Side-chain substitutions in a nanobody designed against an acyl carrier protein

The target was an acyl carrier protein from Actinomycetes, with the sequence: MATYDEILRELPQIINKVAGTPIGEITPDKALVNDLQIDSLSMVEIVLVAEDTFNVKIPDEDLKDLVTISEVAGYIEREQA

The starting binder was a nanobody, numbered here sequentially along its chain: QVQLVESGGGLVQAGGSLRLSCAASGRTISTYLIGWFRQAPGKERDIVAAINESGSRAYYADSVKGRFTISRDNAKNTVYLQMNSLKPEDTAVYYCNARESKGGGRYALDSWGQGTQVTVSS

Modelled complex:
């Protein structure tokens, strides 16, 4: 079970590896689409990597409501099995 | 720069099947994320399926889960979309998109094919 803080440390690494976004820009308050400009193809891979990393499912219907890094991390912490 | 050419589209009856191919040239796609998108008339281009570099992870939009299968053959530099149980709402131009997945860089090269028409009659 990963803590919220552990997720906030790992999620930027995933985003950087998949999308190439500099680690320093990836802060909890940033919006993945509007601030970090993550494209659709990168977004789906980031989510899949996060699902594998944290053993969680993030259905499309839930993902649409997750805008910022902190919101994604909070979702992952709550939904870990 | 990677060049992408889609093929395999056509006219098919509802309930039928088609297999789309996305042939890449110019660069090997072994380090690329590959996805299929579709655009119906008057609509935005929406992601349908995506596959990671090795083929170990695949994404499917809810509307196509259980009916479509994405796969890749890196030796042939080609990605496929097997479309089964086709419905009239699957009618669209289908595009493949390739985005290079590199750690440490903020710039990513992407490329689109010209598209292949899929028409599903009721």
């Amino acid at each position: 079970m990963a803590t919220y803080d552990e997720i906030l440390r790992e999620l930027p690494q995933i985003i950087n590896k998949v999308a190439g976004t500099p680690i320093g820009e990836i802060t909890p308050d940033k919006a993945l689409v509007n601030d970090l400009q993550i494209d659709s193809l990168s977004m789906v891979e980031i989510v899949l990597v996060a699902e594998d990393t944290f053993n969680v499912k993030i259905p499309d219907e839930d993902l649409k409501d997750l805008v910022t890094i902190s919101e994604v991390a909070g979702y992952i912490e709550r939904e870990q099995a | 720069q990677v060049q992408l050419v889609e093929s395999g589209g056509g006219l098919v009856q509802a309930g039928g099947s088609l297999r789309l191919s996305c042939a890449a040239s110019g660069r090997t796609i072994s380090t690329y994320l590959i996805g299929w998108f579709r655009q119906a008339p008057g609509k935005e281009r929406d992601i349908v399926a995506a596959i990671n570099e090795s083929g170990s992870r695949a994404y499917y939009a809810d509307s196509v889960k259980g009916r479509f299968t994405i796969s890749r053959d890196n030796a042939k530099n080609t990605v496929y979309l097997q479309m089964n149980s086709l419905k009239p709402e699957d009618t669209a131009v289908y595009y493949c998109n390739a985005r290079e997945s590199k750690g440490g860089g903020r710039y990513a090269l992407d490329s689109w094919g010209q598209g292949t028409q899929v028409t599903v009659s009721s």

No experimental measurements were used; all structures and binding effects are computational predictions.

Introduced into the starting sequence, R57K and R99T produced a large loss in predicted binding. Binder R57, in CDR2, had formed salt bridges with target E45 and D52 and lain against L48. Binder R99, in CDR3, had paired with target D39 and hydrogen-bonded to S42 and the A19 backbone. The variant could not be placed reliably, so the cost of altering each arginine remained unclear.

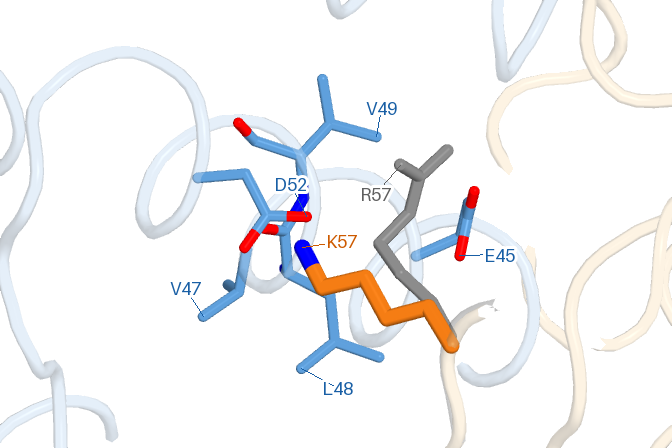
R57K overlaid on the parent complex near target E45, L48 and D52, with the old side chain gray, the new one orange and target residues blue. The close-ups each come from a single predicted structure, whose polar contacts are dashed; a bond that most other predictions lack is treated as absent in the text.

The next design made one substitution in CDR3, G105D, and the predicted outcome was essentially no change. The glycine had only grazed target A19, G20 and T21, and the aspartate found no lasting partner, suggesting a peripheral position. The parent sequence was retained.

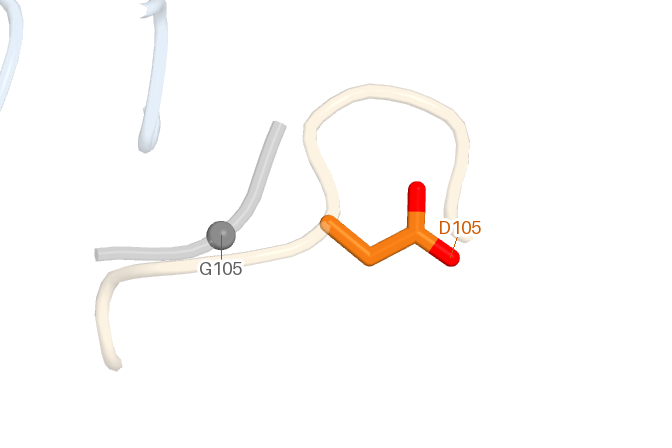
G105D, with no target residue close enough to be drawn.

Modelling of N52Y with R106Y indicated severely impaired binding. Binder N52, in CDR2, had made only marginal contact with target E45, while R106, in CDR3, had formed a salt bridge with target E25. No dependable binding mode emerged. Added bulk at position 52 may have been responsible, but the two tyrosines were not examined separately.

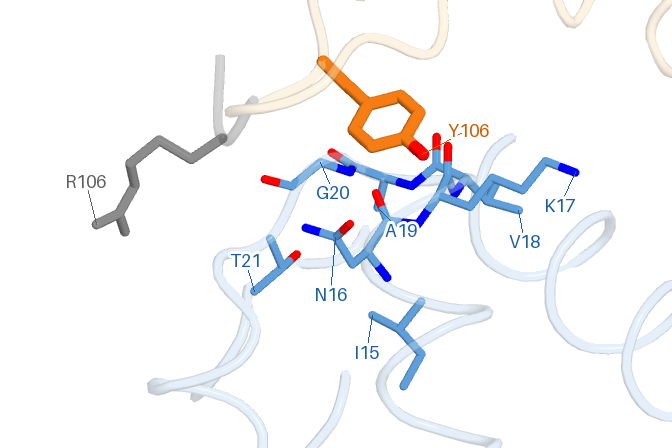
R106Y overlaid on the parent complex beside target residues I15 to T21.

Together, Y59R, R99P, G103D and G105S greatly weakened the predicted interaction. Binder Y59, in CDR2, had rested on target V44 and hydrogen-bonded to D60. In a shifted pose, its replacement formed salt bridges with target E51 and D60, but P99 offered only packing against target L41 in place of the arginine's polar network. CDR3 residues D103 and S105 contributed little, and binder L33 and F37 lost their contacts with target L41 and S40, respectively. The new charge pairs evidently did not compensate.

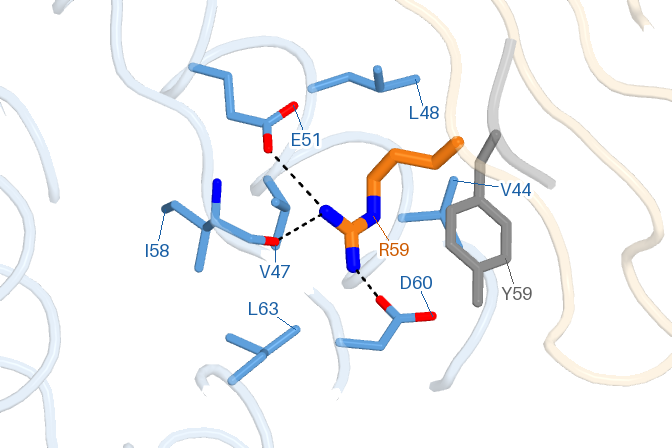
Y59R among target V44, V47, L48, E51 and D60.

For predicted binding, A58W with R99H was very harmful. Binder A58, in CDR2, had just reached target L48, and the variant had no well-defined position on the target. Histidine is shorter than arginine and mostly uncharged, so it would probably sustain the pairing with target D39 poorly, although the bulky tryptophan could also have interfered.

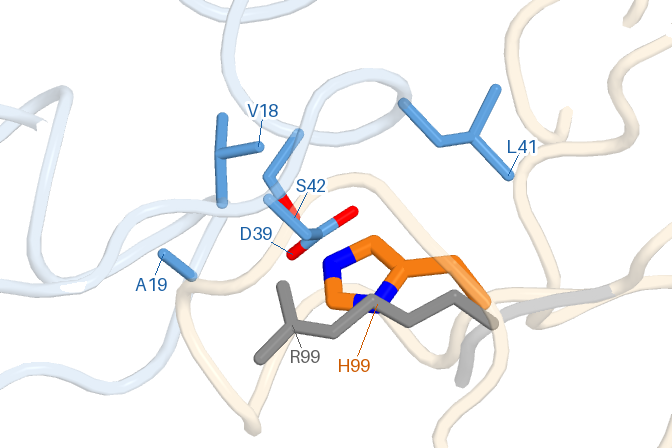
R99H overlaid on the parent complex near target A19, D39 and S42.

Relative to the parent sequence, L33A was predicted to bind far worse. This CDR1 leucine had packed against L41 and E45 on a target helix, and with alanine no credible complex was obtained. Because the substitution was made alone, it suggested that nonpolar bulk at position 33 helped to anchor the binder.

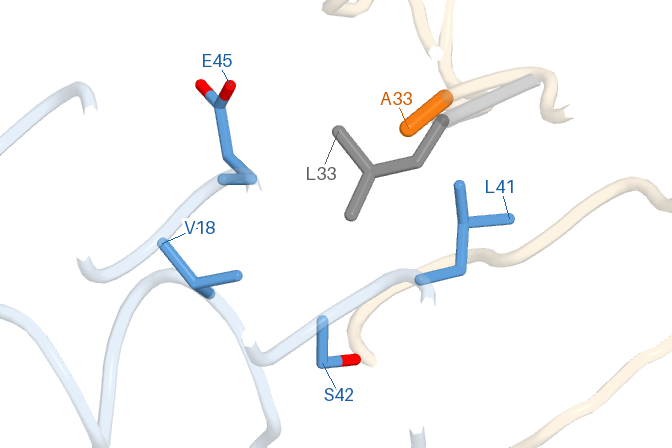
L33A overlaid on the parent complex near target L41 and E45.

Introducing Y59D and G105L produced a steep loss in computed binding, and the pose became uncertain. Aspartate removed the ring that had covered target V44 and would place a negative charge near target D60, formerly a hydrogen-bond partner. This seemed the likelier cause, given the weak contacts at binder position 105, but it was not isolated.

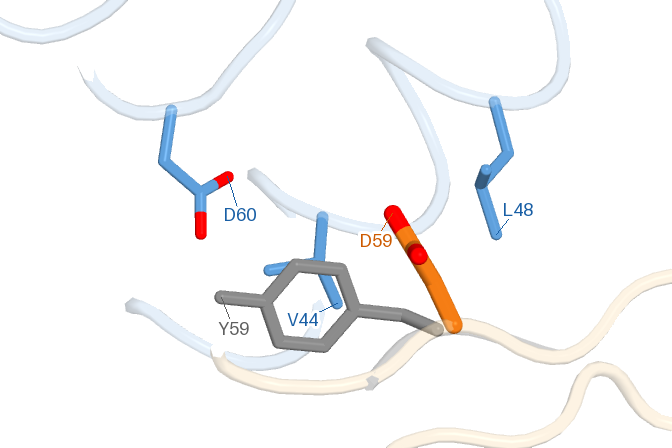
Y59D overlaid on the parent complex near target V44, L48 and D60.

Four substitutions were then made, I34Y, G35L, N52H and G104R, and the predicted outcome was a decline. All four original residues had been at the fringe of the interface. The binder shifted, bringing H52 against target V49 and D52, and binder Y32 against target K17, V18 and E45. Binder Y34 and R104 made no persistent contact, and L35 very little. Meanwhile, binder L33 and I47 left target L41 and binder F37 left S40, a loss of packing that plausibly outweighed the gains.

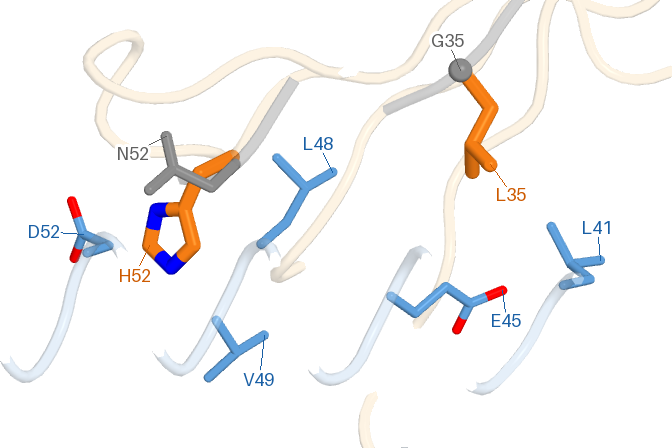
N52H and G35L near target L41, E45, V49 and D52.

The model indicated practically unaltered binding for R106P. The salt bridge to target E25 disappeared, the proline merely brushed target A19 and G20, and binder I47 lost its contact with target L41. The bridge therefore appeared dispensable, as exposed charge pairs often are. The starting sequence remained the parent.

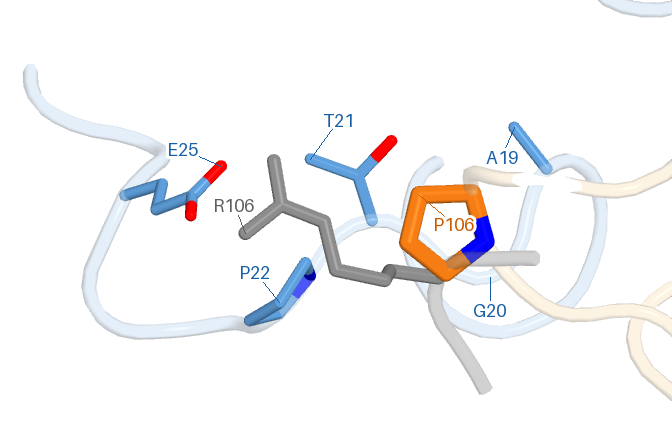
R106P beside target A19, G20, P22 and E25.

In combination, I34V, R99K, G105D and Y107P strengthened the predicted interaction. Binder K99 kept the salt bridge with target D39 but not the hydrogen bonds to A19 and S42, and binder R106 no longer paired with target E25. Binder V34 lightly touched target L41, as isoleucine had, while D105 and P107 skirted the region around target G20. These contacts did not explain the gain, although proline may have usefully stiffened CDR3. All four substitutions were carried into a new parent sequence.

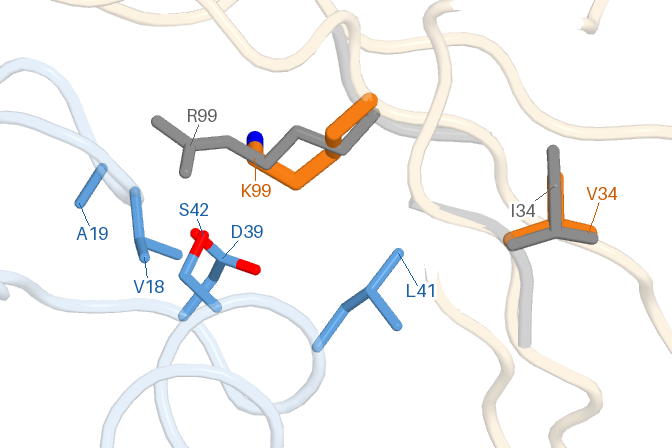
R99K and I34V near target A19, D39, L41 and S42.

K99W with S101Q was highly detrimental to predicted binding and left no reliable pose. Tryptophan could not reproduce the lysine's salt bridge with target D39, and glutamine enlarged a CDR3 residue that had been in slight contact with target K17. Either lost charge or crowding could have accounted for the result.

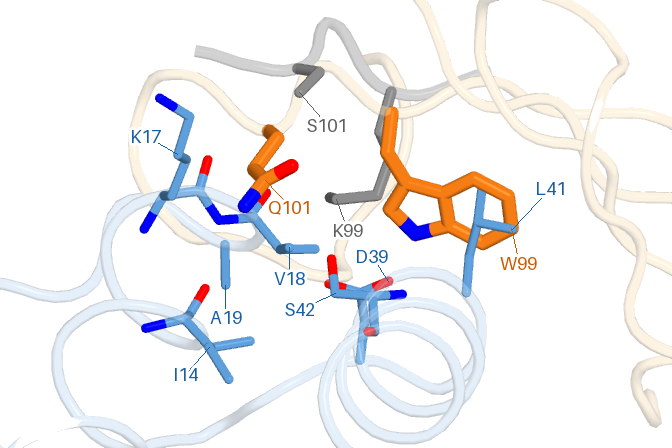
S101Q and K99W overlaid on the parent complex near target K17, V18, D39 and S42.

Compared with the parent sequence, the design carrying V34W and G103Q was predicted to be worse. Binder W34 made no more contact with target L41 than valine had, and Q103 lost the glycine's faint contact with target N16 and K17. Such small differences offered little explanation, and the larger side chains may instead have disturbed the binder's own structure.

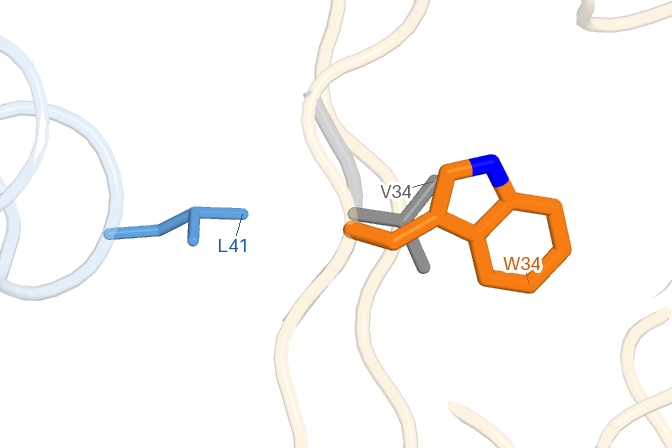
V34W beside target L41.

Introduced into the parent sequence, L33F and A58S produced a gain in predicted binding. The phenylalanine kept the leucine's contacts with target L41 and E45 and extended to V44 and L48, a largely nonpolar helical face well suited to an aromatic ring. Binder S58, like alanine, scarcely met target L48. Around them, binder F37 gained contact with target L41, binder R57 exchanged target E45 for E51 while approaching the like-charged target K57, and binder K99 left target D39. The wider packing was the likeliest source of the gain, and both substitutions were carried forward.

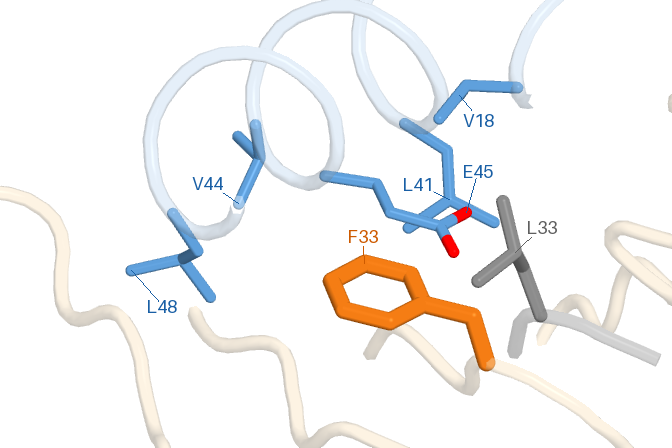
L33F against target L41, V44, E45 and L48.

The binder was next changed by F33Y alone, and the predicted outcome was a sharp decline. Tyrosine hydrogen-bonded to target S42 and the V18 backbone but no longer packed on V44 or L48. Binder K99 lost its own hydrogen bond to that backbone and returned to target D39, while binder R57 lost target E51. The hydroxyl seemed to draw the ring off the nonpolar patch and compete with the lysine.

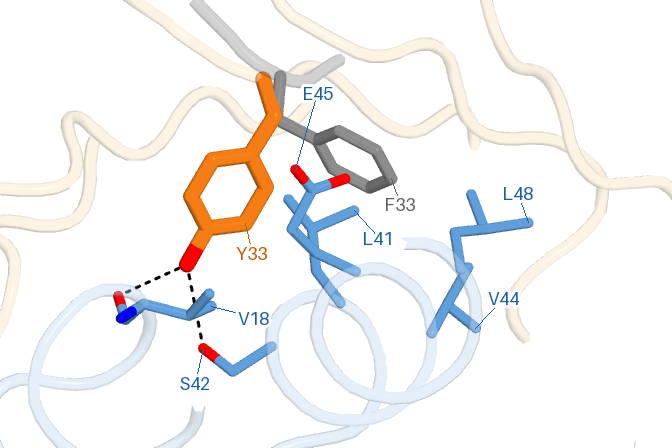
F33Y among target V18, L41, S42, V44, E45 and L48.

For D110T, the model indicated improved binding. Neither residue at this CDR3 position made sustained contact with the target, so the interface gave no direct explanation. Removing a negative charge may have eased long-range repulsion from the acidic target, or altered the loop's conformation. The substitution joined the parent sequence.

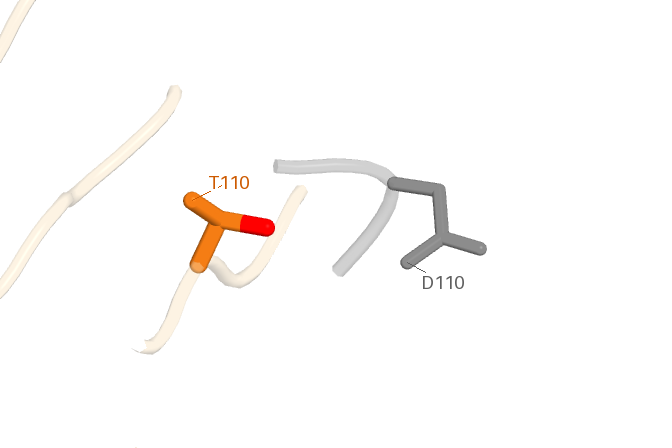
D110T, with no target residue near enough to be shown.

F33S and A108R together weakened the predicted interaction substantially. Serine replaced the ring's broad packing with a hydrogen bond to target E45. In CDR3, where alanine had only grazed target V18 and A19, R108 packed on both, hydrogen-bonded to S42 and the V18 backbone, and paired with E45. Binder F37, however, lost target L41, and binder R57 lost target E51. The added polar contacts apparently could not replace the aromatic anchor, though the arginine's own effect remained unknown.

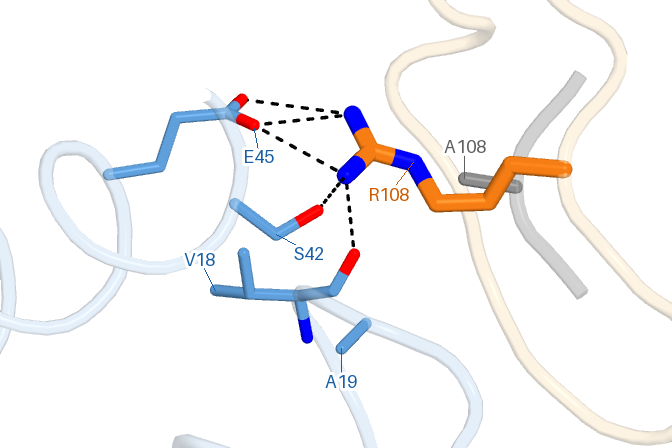
A108R near target V18, A19, S42 and E45.

For computed binding, K99R with S101P was strongly unfavorable. In the parent sequence, binder K99 now paired with target E45, lay against S42 and hydrogen-bonded to the V18 backbone. Arginine preserved all of this and added a hydrogen bond to S42. Proline, by contrast, lost the serine's packing and hydrogen bond with target V18. Binder R106 gained a backbone hydrogen bond to target G20, and binder F37 left target S40. The contacts implicated the proline, which cannot donate a hydrogen bond, without establishing it as the cause.

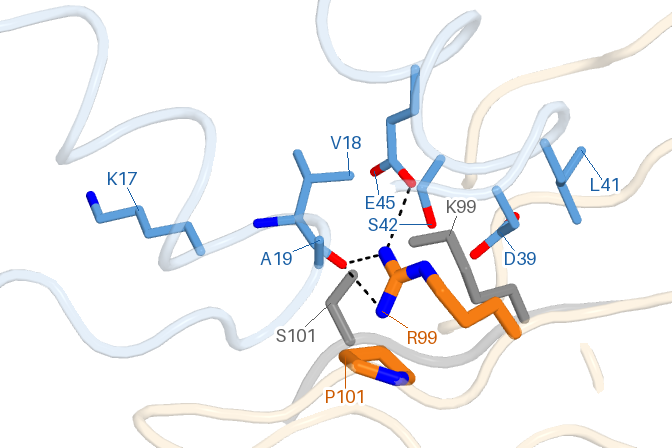
K99R and S101P near target V18, S42 and E45.

Against the parent sequence, the reversion F33L was predicted to be far worse. Leucine reached only target L41 and E45, giving up V44 and L48, and binder F37 and N97 both lost target L41. Binder R57 returned from target E51 to E45, and binder K99 to target D39. With S58 still present, this design showed that phenylalanine itself mattered, probably by organizing the neighboring contacts as well as making its own.

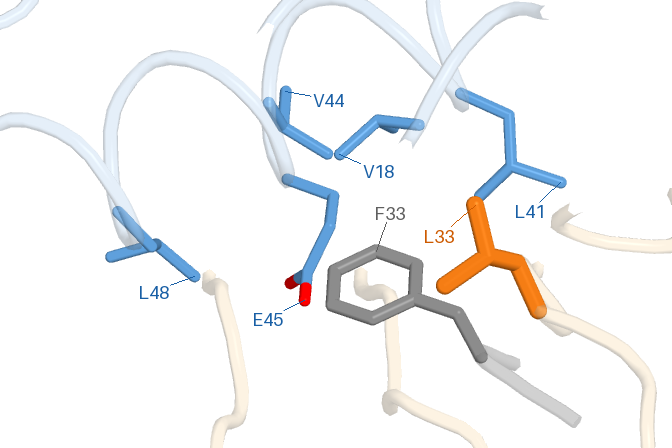
F33L near target L41, V44, E45 and L48.

The best design overall carried L33F, I34V, A58S, R99K, G105D, Y107P and D110T. It had a confidently modelled interface and was predicted to bind far better than the starting nanobody. Its sequence was: QVQLVESGGGLVQAGGSLRLSCAASGRTISTYFVGWFRQAPGKERDIVAAINESGSRSYYADSVKGRFTISRDNAKNTVYLQMNSLKPEDTAVYYCNAKESKGGDRPALTSWGQGTQVTVSS

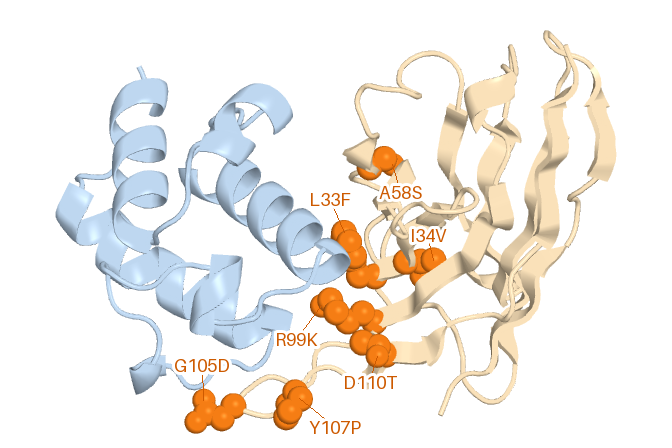
The final complex, with the target pale blue, the binder pale orange and side chains that differ from the start as orange spheres.

Above all, the predictions favored nonpolar coverage of the target helix bearing L41, V44 and L48. Phenylalanine served best at binder position 33, where smaller residues and tyrosine's hydroxyl were disfavored. Framework residues F37 and I47, together with N97, completed the packing around target L41, and binder Y59 covered target V44 while hydrogen-bonding to D60.

Around this core, the models favored long, positively charged side chains, with binder R57 facing target E51 and D52 and binder K99 facing target E45. A small hydrogen-bond donor, binder S101, engaged the target V18 backbone. The evidence for these residues and for Y59 was less direct, since they were only changed alongside others. At the periphery, position 105 tolerated aspartate, the salt bridge from position 106 was expendable, and threonine was preferred to aspartate at 110. Designs with bulky residues at binder positions 34, 52 or 58, or without a positive charge at 99, fared poorly, always in combination with other substitutions. The clearest thing to avoid, according to the predictions, was trading packing on the target helix for additional hydrogen bonds or salt bridges.